Replacements in a nanobody against protein arginine N-methyltransferase 6

The target is protein arginine N-methyltransferase 6, a eukaryotic enzyme that methylates arginine side chains in proteins. The sequence used here may cover just one domain.

Target sequence: MIEDQVRTDAYHKAIMQDPSFVKDKIVCDVGCGSGILSLFCAQAGAKKVYAIEASQIAMLAKKSVIANGFEDIITVLEGRAEDVELPEKVDVIVSEWMGYMMLYETMLPSVLHIRDKWLKPVSCN

Starting binder, a 115-residue nanobody (VHH): QLQLVESGGGLVQAGGSMRLSCAASRNIDYYTMGWHRQAPGKQRELVAKIEGYRTKYADSVKGRFTISRDNTKNTVYLQMNSLKVEDTAVYYCAALHILDLDTYWGQGTQVTVSS

Predicted complex (target, then binder):
Amino acid sequence: MIEDQVRTDAYHKAIMQDPSFVKDKIVCDVGCGSGILSLFCAQAGAKKVYAIEASQIAMLAKKSVIANGFEDIITVLEGRAEDVELPEKVDVIVSEWMGYMMLYETMLPSVLHIRDKWLKPVSCN
Amino acid sequence: QLQLVESGGGLVQAGGSMRLSCAASRNIDYYTMGWHRQAPGKQRELVAKIEGYRTKYADSVKGRFTISRDNTKNTVYLQMNSLKVEDTAVYYCAALHILDLDTYWGQGTQVTVSS
Repeated sequence: MIEDQVRTDAYHKAIMQDPSFVKDKIVCDVGCGSGILSLFCAQAGAKKVYAIEASQIAMLAKKSVIANGFEDIITVLEGRAEDVELPEKVDVIVSEWMGYMMLYETMLPSVLHIRDKWLKPVSCN
Repeated sequence: QLQLVESGGGLVQAGGSMRLSCAASRNIDYYTMGWHRQAPGKQRELVAKIEGYRTKYADSVKGRFTISRDNTKNTVYLQMNSLKVEDTAVYYCAALHILDLDTYWGQGTQVTVSS
């Protein structure tokens, strides 16, 4: 609980203090959970967010997207990252579980899959 | 519990300007903030909302009203320019928690625009 809040606050700062990271960008949120990072990206001016979540918590993410009025920006894709087909390549990948993955490394293959298949080349500015 | 206190309302002549403030009792970083209004005999309607760097306005106020927020002061503003008699209403500050979806309202402040 406290660790989750500290991590959430750090992601909030990283995205909202410098919104140029995601502004007008196409973003993929890998393992979006409740959708909180996708909501931050939309608030910071992302052009489009693809939020991937395999578990039933995707329904909470969809509810939050609707309640915040971001249906035109955030698309929640229920499924495994390895199975999901995005309609376009993305500029930015975010994952709430990056810190968690570093500690437990449970999401790393999914993030690498999205990076390898859907991420635009590094020089995409 | 988040508490919201509006201020800045009052009487103003048509064509004039007024700025409303809404002070929140705690941090508003995770809240969508907005202004609603209710004219006598009418339903409460959205006037403006601010979600991070995004803003949305009712068609009737676009170009005349500007919503802004200062998260360091936990305060949201509504700058109202070119006021019309039909803008007369009680103006309410609202907060929606972006994830938990809890919603909070202020007690309202009266804005009266006279011809």

The site on the target is mostly helical, with residues in the stretches Gln5 to Pro19, Ile36 to Ala44 and Ser64 to Asn68. Loops contribute Gly45, Ala46, Lys47, Phe70 and Ile73.

All structures and binding effects described here are computed, and none has been measured. Numbering runs sequentially along each chain and follows no antibody scheme. Each mutant is made from the incumbent, the best design so far, and compared with it. Replaced residues belong to the nanobody, and the partners they touch belong to the target.

1. Q: Leu101 in CDR3 rests against the target's Lys63 and Ala67. What comes of changing leucine 101 to phenylalanine? A: Predicted binding is weaker, and leucine stays. The mutant cannot be placed reliably on the target, so there are no contacts to explain the loss.

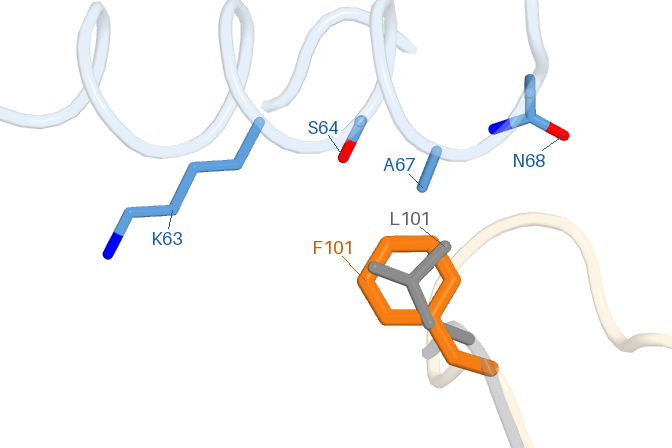
Leucine 101 (gray) to phenylalanine (orange), with the target's Lys63, Ser64, Ala67 and Asn68 in blue. Only one of the repeated predictions is pictured each time, with dashes for its possible hydrogen bonds; some don't hold up in repeat predictions, and the text doesn't count them.

2. Q: Glu51 in CDR2 lies against the target's Phe70. How does glutamate 51 to proline fare? A: It makes predicted binding much weaker and is dropped. No trustworthy complex emerges. Proline restricts the backbone and lacks an amide hydrogen, so it may distort CDR2.

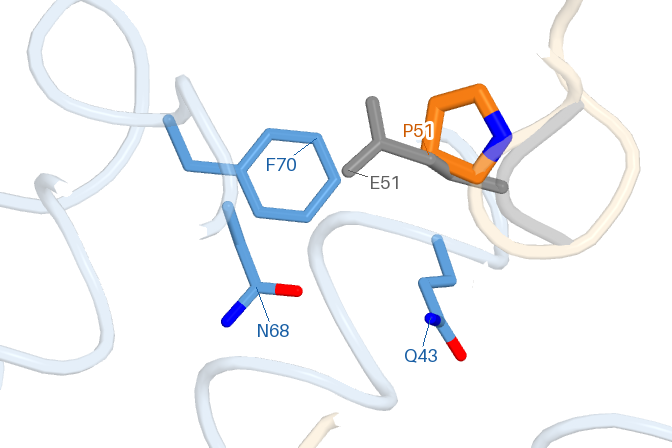
Glutamate 51 to proline, overlaid on the earlier design's pose beside target Gln43, Asn68 and Phe70.

3. Q: Ile98 in CDR3 touches the target's Ile36, Leu39, Phe40 and Asn68, and its backbone hydrogen-bonds to Asn68. What about isoleucine 98 to threonine? A: Predicted binding is stronger, and this mutant becomes the incumbent. Thr98 keeps the Leu39 contact and the backbone bond, and adds a hydrogen bond to Gln43. Elsewhere in the nanobody, Leu99 trades contact with Ser34 for Phe40, and Asp29 leaves His12. Pairing a hydroxyl with Gln43 seems to be worth more than the lost nonpolar contact.

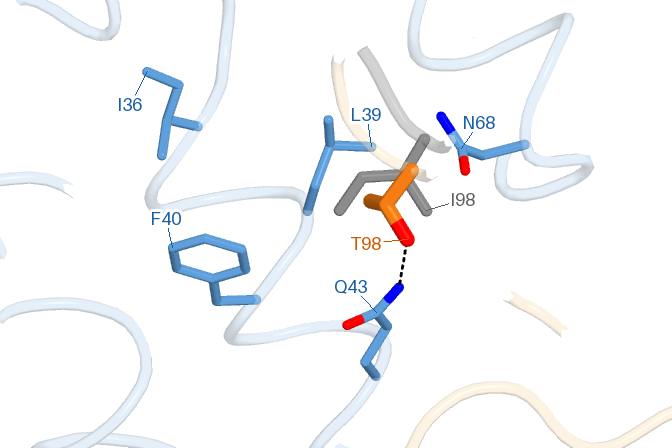
Isoleucine 98 to threonine among target Ile36, Leu39, Phe40, Gln43 and Asn68.

4. Q: Leu101 now leans only on the target's Ala67. What does leucine 101 to histidine do? A: With stronger predicted binding, His101 joins Thr98 in the incumbent. Its ring lies against Ser64 and Ala67 and hydrogen-bonds to Ser64. That bond, which neither leucine nor phenylalanine can offer, probably accounts for the gain.

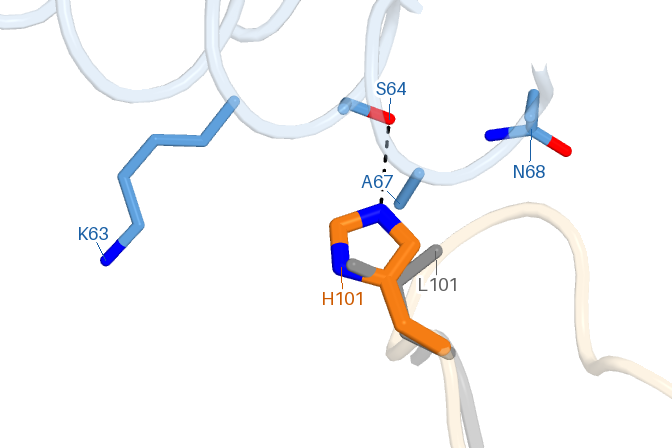
Leucine 101 to histidine beside target Lys63, Ser64, Ala67 and Asn68.

5. Q: Tyr53 in CDR2 covers the target's Met16, Pro19 and Ala44, hydrogen-bonds to the Met16 backbone, and pairs backbone to backbone with Gln43. What follows from tyrosine 53 to asparagine? A: Predicted binding is much weaker, so tyrosine remains. The mutant's placement is uncertain, but asparagine is probably too short to reach Met16.

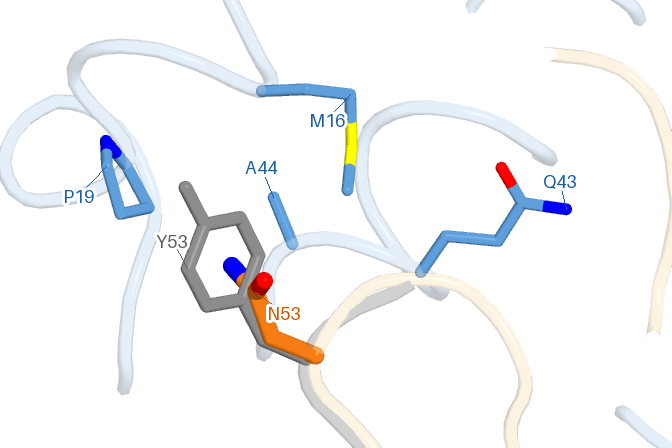
Tyrosine 53 to asparagine near target Met16, Pro19, Gln43 and Ala44.

6. Q: Starting from those same contacts with Met16, Pro19, Gln43 and Ala44, how does tyrosine 53 to lysine compare? A: The incumbent holds, as predicted binding is again much weaker. The model settles on no dependable arrangement. Lysine has length, but a flexible, charged chain may be a poor substitute for a ring on this nonpolar patch.

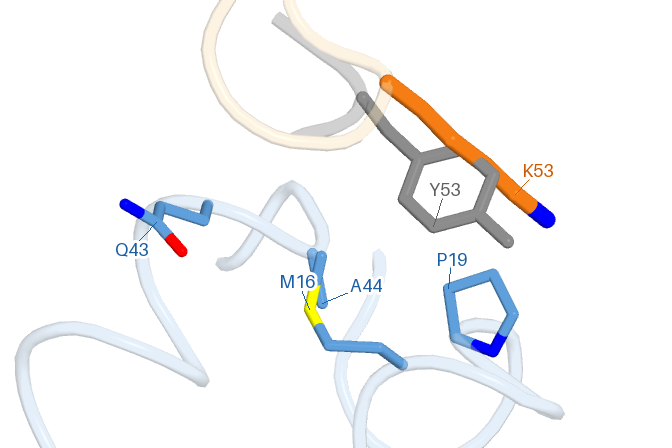
Tyrosine 53 to lysine, overlaid on the earlier design's pose near target Met16, Pro19, Gln43 and Ala44.

7. Q: Gly52 in CDR2 only grazes the target's Met16 and Gln43. What is the effect of glycine 52 to isoleucine? A: Much weaker predicted binding rules it out. The binding geometry is unresolved. A branched side chain may not fit here, or the loop may need backbone angles that favor glycine.

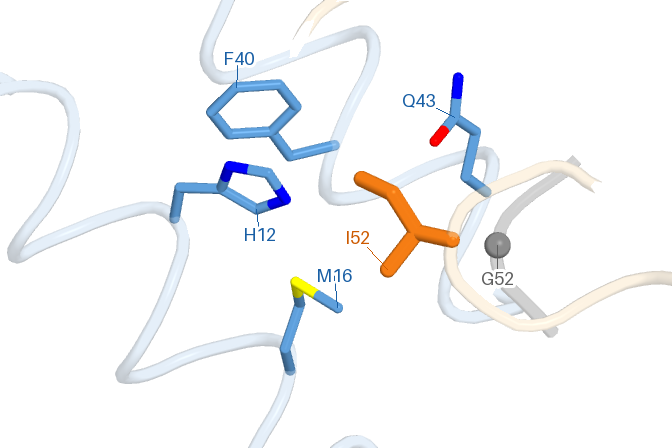
Glycine 52 to isoleucine with target His12, Met16, Phe40 and Gln43.

8. Q: Glu51 still sits against the target's Phe70. What happens with glutamate 51 to glutamine? A: Predicted binding becomes stronger, and the incumbent now carries Gln51, Thr98 and His101. Gln51 keeps Phe70 and hydrogen-bonds to the Asn68 backbone, while the nanobody's Arg54 gains contact with Ala42. The likely reason is that an amide can donate a hydrogen bond to a backbone carbonyl, which a carboxylate of the same length cannot.

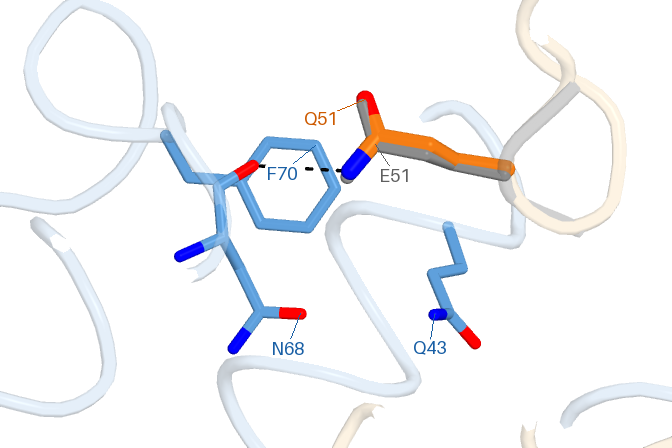
Glutamate 51 to glutamine beside target Gln43, Asn68 and Phe70.

9. Q: Gly52 continues to brush the target's Met16 and Gln43. What does glycine 52 to phenylalanine bring? A: Predicted binding is far weaker, and glycine is retained. No credible pose is available to inspect. With both a branched and an aromatic side chain faring badly, the position appears intolerant of bulk, though small replacements are untested.

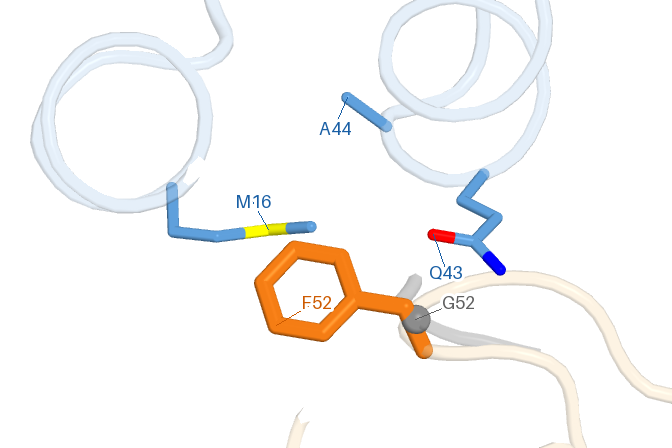
Glycine 52 to phenylalanine with target Met16, Gln43 and Ala44.

10. Q: Arg54 in CDR2 hydrogen-bonds to the target backbone at Ala42 and Ala46 and touches Ala42, Gly45 and Ile73. How about arginine 54 to methionine? A: This gives weaker predicted binding and is not kept. Met54 lies against Gln43 and Gly45 without those bonds, which suggests that the carbonyls at this helix end favor arginine's donor groups and positive charge.

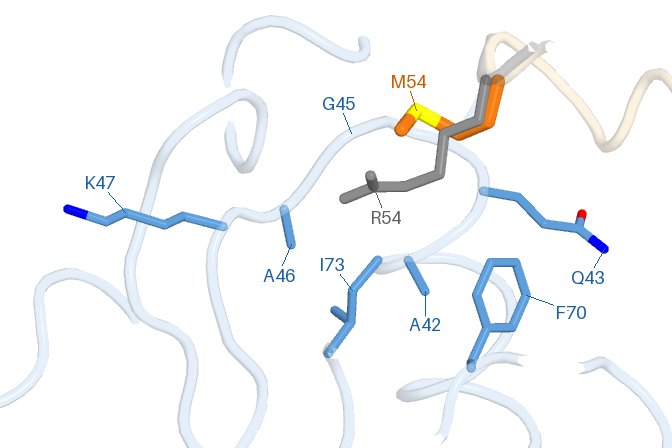
Arginine 54 to methionine amid target Ala42, Gln43, Gly45, Ala46 and Ile73.

11. Q: His101 touches the target's Ser64 and Ala67 and hydrogen-bonds to Ser64. What results from histidine 101 to phenylalanine? A: Predicted binding is much weaker, so histidine stays. Phe101 touches the same residues but cannot make the hydrogen bond. Histidine's polarity, more than its flat shape, appears to be what counts.

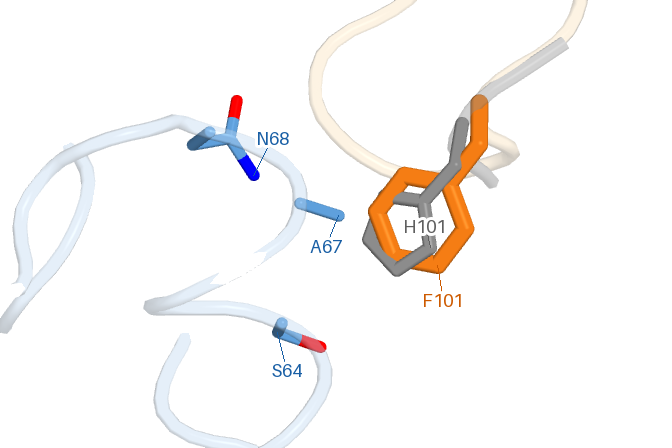
Histidine 101 to phenylalanine beside target Ser64, Ala67 and Asn68.

12. Q: Thr98 touches the target's Leu39 and hydrogen-bonds to Gln43 and, through its backbone, Asn68. What does reverting threonine 98 to isoleucine do? A: It leaves predicted binding weaker, and threonine is kept. Ile98 recovers its contacts with Ile36, Phe40 and Asn68, and the nanobody's Asp29 returns to His12, but the Gln43 bond disappears. That bond again seems to outweigh broader packing.

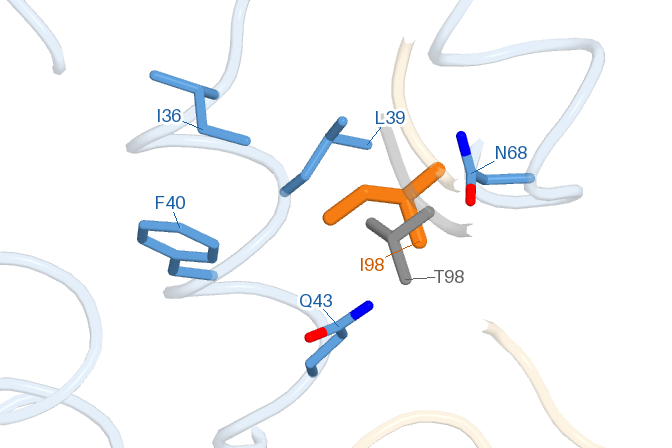
Threonine 98 to isoleucine among target Ile36, Leu39, Phe40, Gln43 and Asn68.

13. Q: Gln51 meets the target's Phe70 and bonds to the Asn68 backbone. How does glutamine 51 to asparagine turn out? A: Predicted binding is far weaker, and the incumbent stands. Asn51 still touches Phe70, but it lies against Gln43 and hydrogen-bonds there instead. Shorter by one methylene, the amide probably cannot reach Asn68.

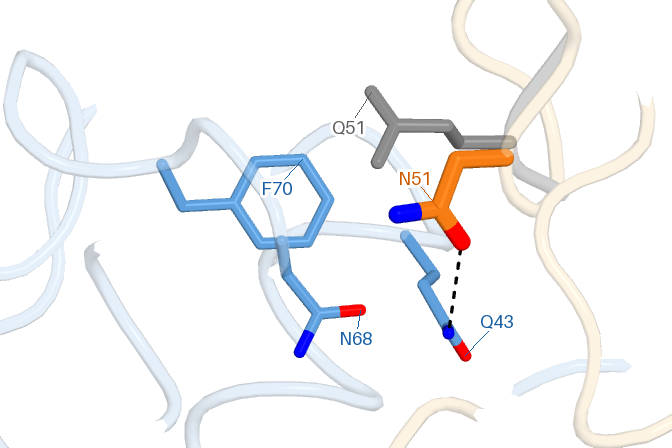
Glutamine 51 to asparagine beside target Gln43, Asn68 and Phe70.

14. Q: Tyr30 in CDR1 nestles against the target's Thr8, His12 and Phe40, hydrogen-bonding to the side chain and backbone of Asp9. What about tyrosine 30 to tryptophan? A: The result is weaker predicted binding, so tyrosine remains. Trp30 adds packing against Asp9 and Ile36 and still bonds to the Asp9 side chain, but loses the backbone bond. The larger ring apparently does not make up for tyrosine's hydroxyl.

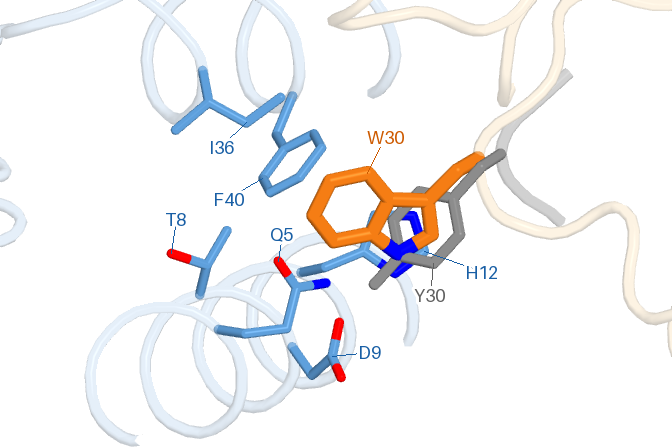
Tyrosine 30 to tryptophan among target Thr8, Asp9, His12, Ile36 and Phe40.

15. Q: Leu99 in CDR3 makes only light contact with the target's Thr8, Ile36, Leu39 and Phe40. What comes of leucine 99 to isoleucine? A: Predicted binding is essentially unchanged, and the incumbent keeps leucine. Ile99 skims Thr8 and Ile36. Such loose contact probably does little to distinguish the two isomers.

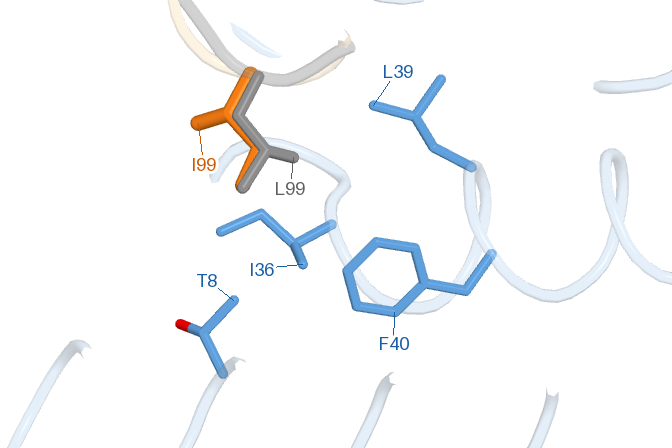
Leucine 99 to isoleucine near target Thr8, Ile36, Leu39 and Phe40.

16. Q: Tyr53 now rests on the target's Met16 and Pro19, with its bonds to the Met16 and Gln43 backbones intact. How does tyrosine 53 to threonine fare? A: Predicted binding is weaker, and the replacement is set aside. Thr53 loses Met16 but touches Pro19 and Ala44, keeps the backbone pairing with Gln43, and adds a side-chain bond to that backbone. The nanobody's Tyr30 also gains packing against Asp9. These additions seem to compensate only partly for the ring.

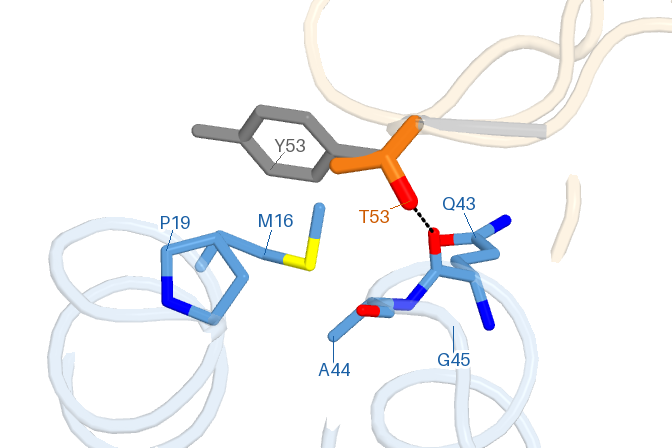
Tyrosine 53 to threonine near target Met16, Pro19, Gln43, Ala44 and Gly45.

17. Q: Tyr53 engages the same Met16, Pro19 and Gln43. What does tyrosine 53 to asparagine do now that the nanobody carries Gln51? A: Once more predicted binding is much weaker, and tyrosine stays. This time contacts can be read: Asn53 keeps the Gln43 backbone pairing and touches Ala44, but loses Met16 and Pro19. Lacking threonine's Pro19 contact and extra bond may explain the larger loss.

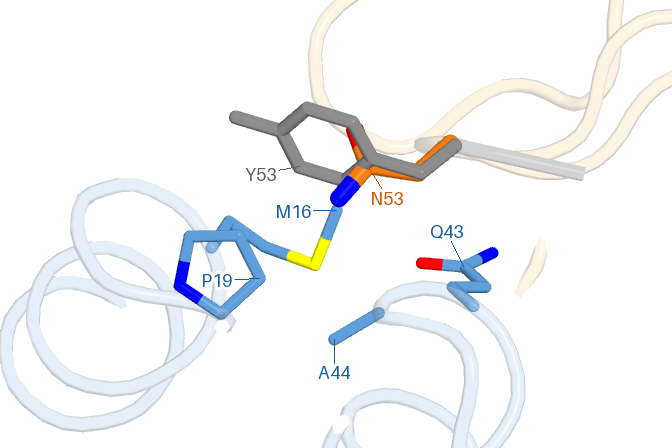
Tyrosine 53 to asparagine with target Met16, Pro19, Gln43 and Ala44.

18. Q: Gln51 links the target's Asn68 backbone and Phe70. What is the effect of glutamine 51 to tyrosine? A: Glutamine keeps its place, because predicted binding is much weaker. Tyr51 touches Phe70 but makes no bond to Asn68. Its rigid ring presumably cannot put a donor where glutamine does.

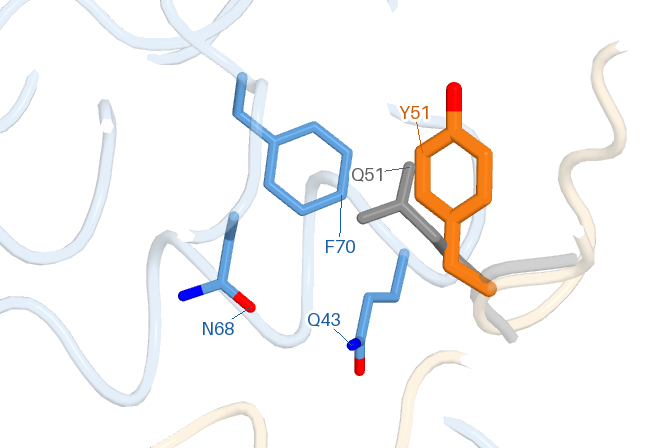
Glutamine 51 to tyrosine beside target Gln43, Asn68 and Phe70.

19. Q: Leu96 in CDR3 just reaches the target's Ala67 and Asn68. What happens with leucine 96 to tyrosine? A: Predicted binding is weaker, and leucine is retained. Tyr96 finds no consistent partner on the target, and the nanobody's His101 loses its bond to Ser64. The larger residue may act indirectly, by shifting CDR3.

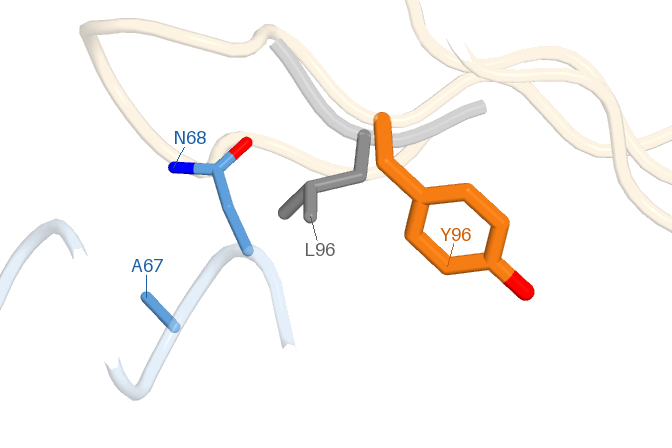
Leucine 96 to tyrosine with target Ala67 and Asn68.

The best design overall is mutant 8, which combines glutamate 51 to glutamine, isoleucine 98 to threonine and leucine 101 to histidine. Its predicted binding is much stronger than that of the starting nanobody, and its interface is modelled with confidence.

Final sequence: QLQLVESGGGLVQAGGSMRLSCAASRNIDYYTMGWHRQAPGKQRELVAKIQGYRTKYADSVKGRFTISRDNTKNTVYLQMNSLKVEDTAVYYCAALHTLDHDTYWGQGTQVTVSS

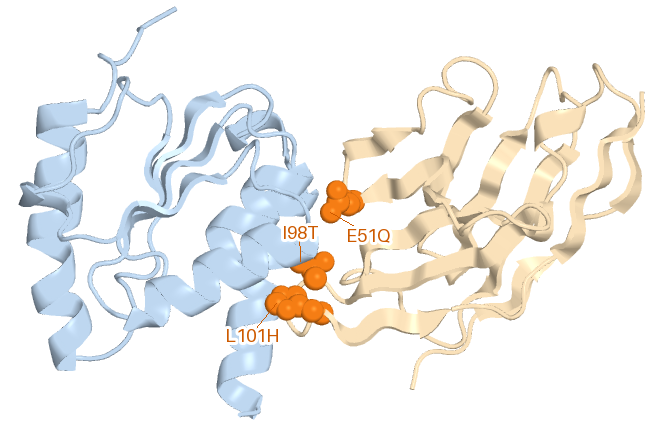
The whole final complex, with the target pale blue, the nanobody pale orange and the side chains that differ from the start as orange spheres.

Against this target, the predictions favor well-placed hydrogen bonds over added bulk. In the binder, they favor glutamine at 51, long enough to donate to the target's Asn68 backbone while touching Phe70. At 98 they favor threonine, a small hydroxyl-bearing partner for Gln43, and at 101 histidine, a polar ring for Ser64.

Three original binder residues carry the rest of the modelled interface. Tyr30 offers a ring to the target's Thr8, His12 and Phe40 and a hydroxyl to Asp9. Tyr53 covers Met16 and Pro19 while bonding to the Met16 backbone, and Arg54 supplies donors to the backbone of Ala42 and Ala46. Binder position 99 accepts leucine or isoleucine about equally.

The predictions argue against bulk at binder position 52, tyrosine at 96, tryptophan at 30, and short or charged substitutes for the ring at 53. They also disfavor proline, asparagine or tyrosine at 51, and nonpolar side chains that give up the hydrogen bonds at 54, 98 and 101.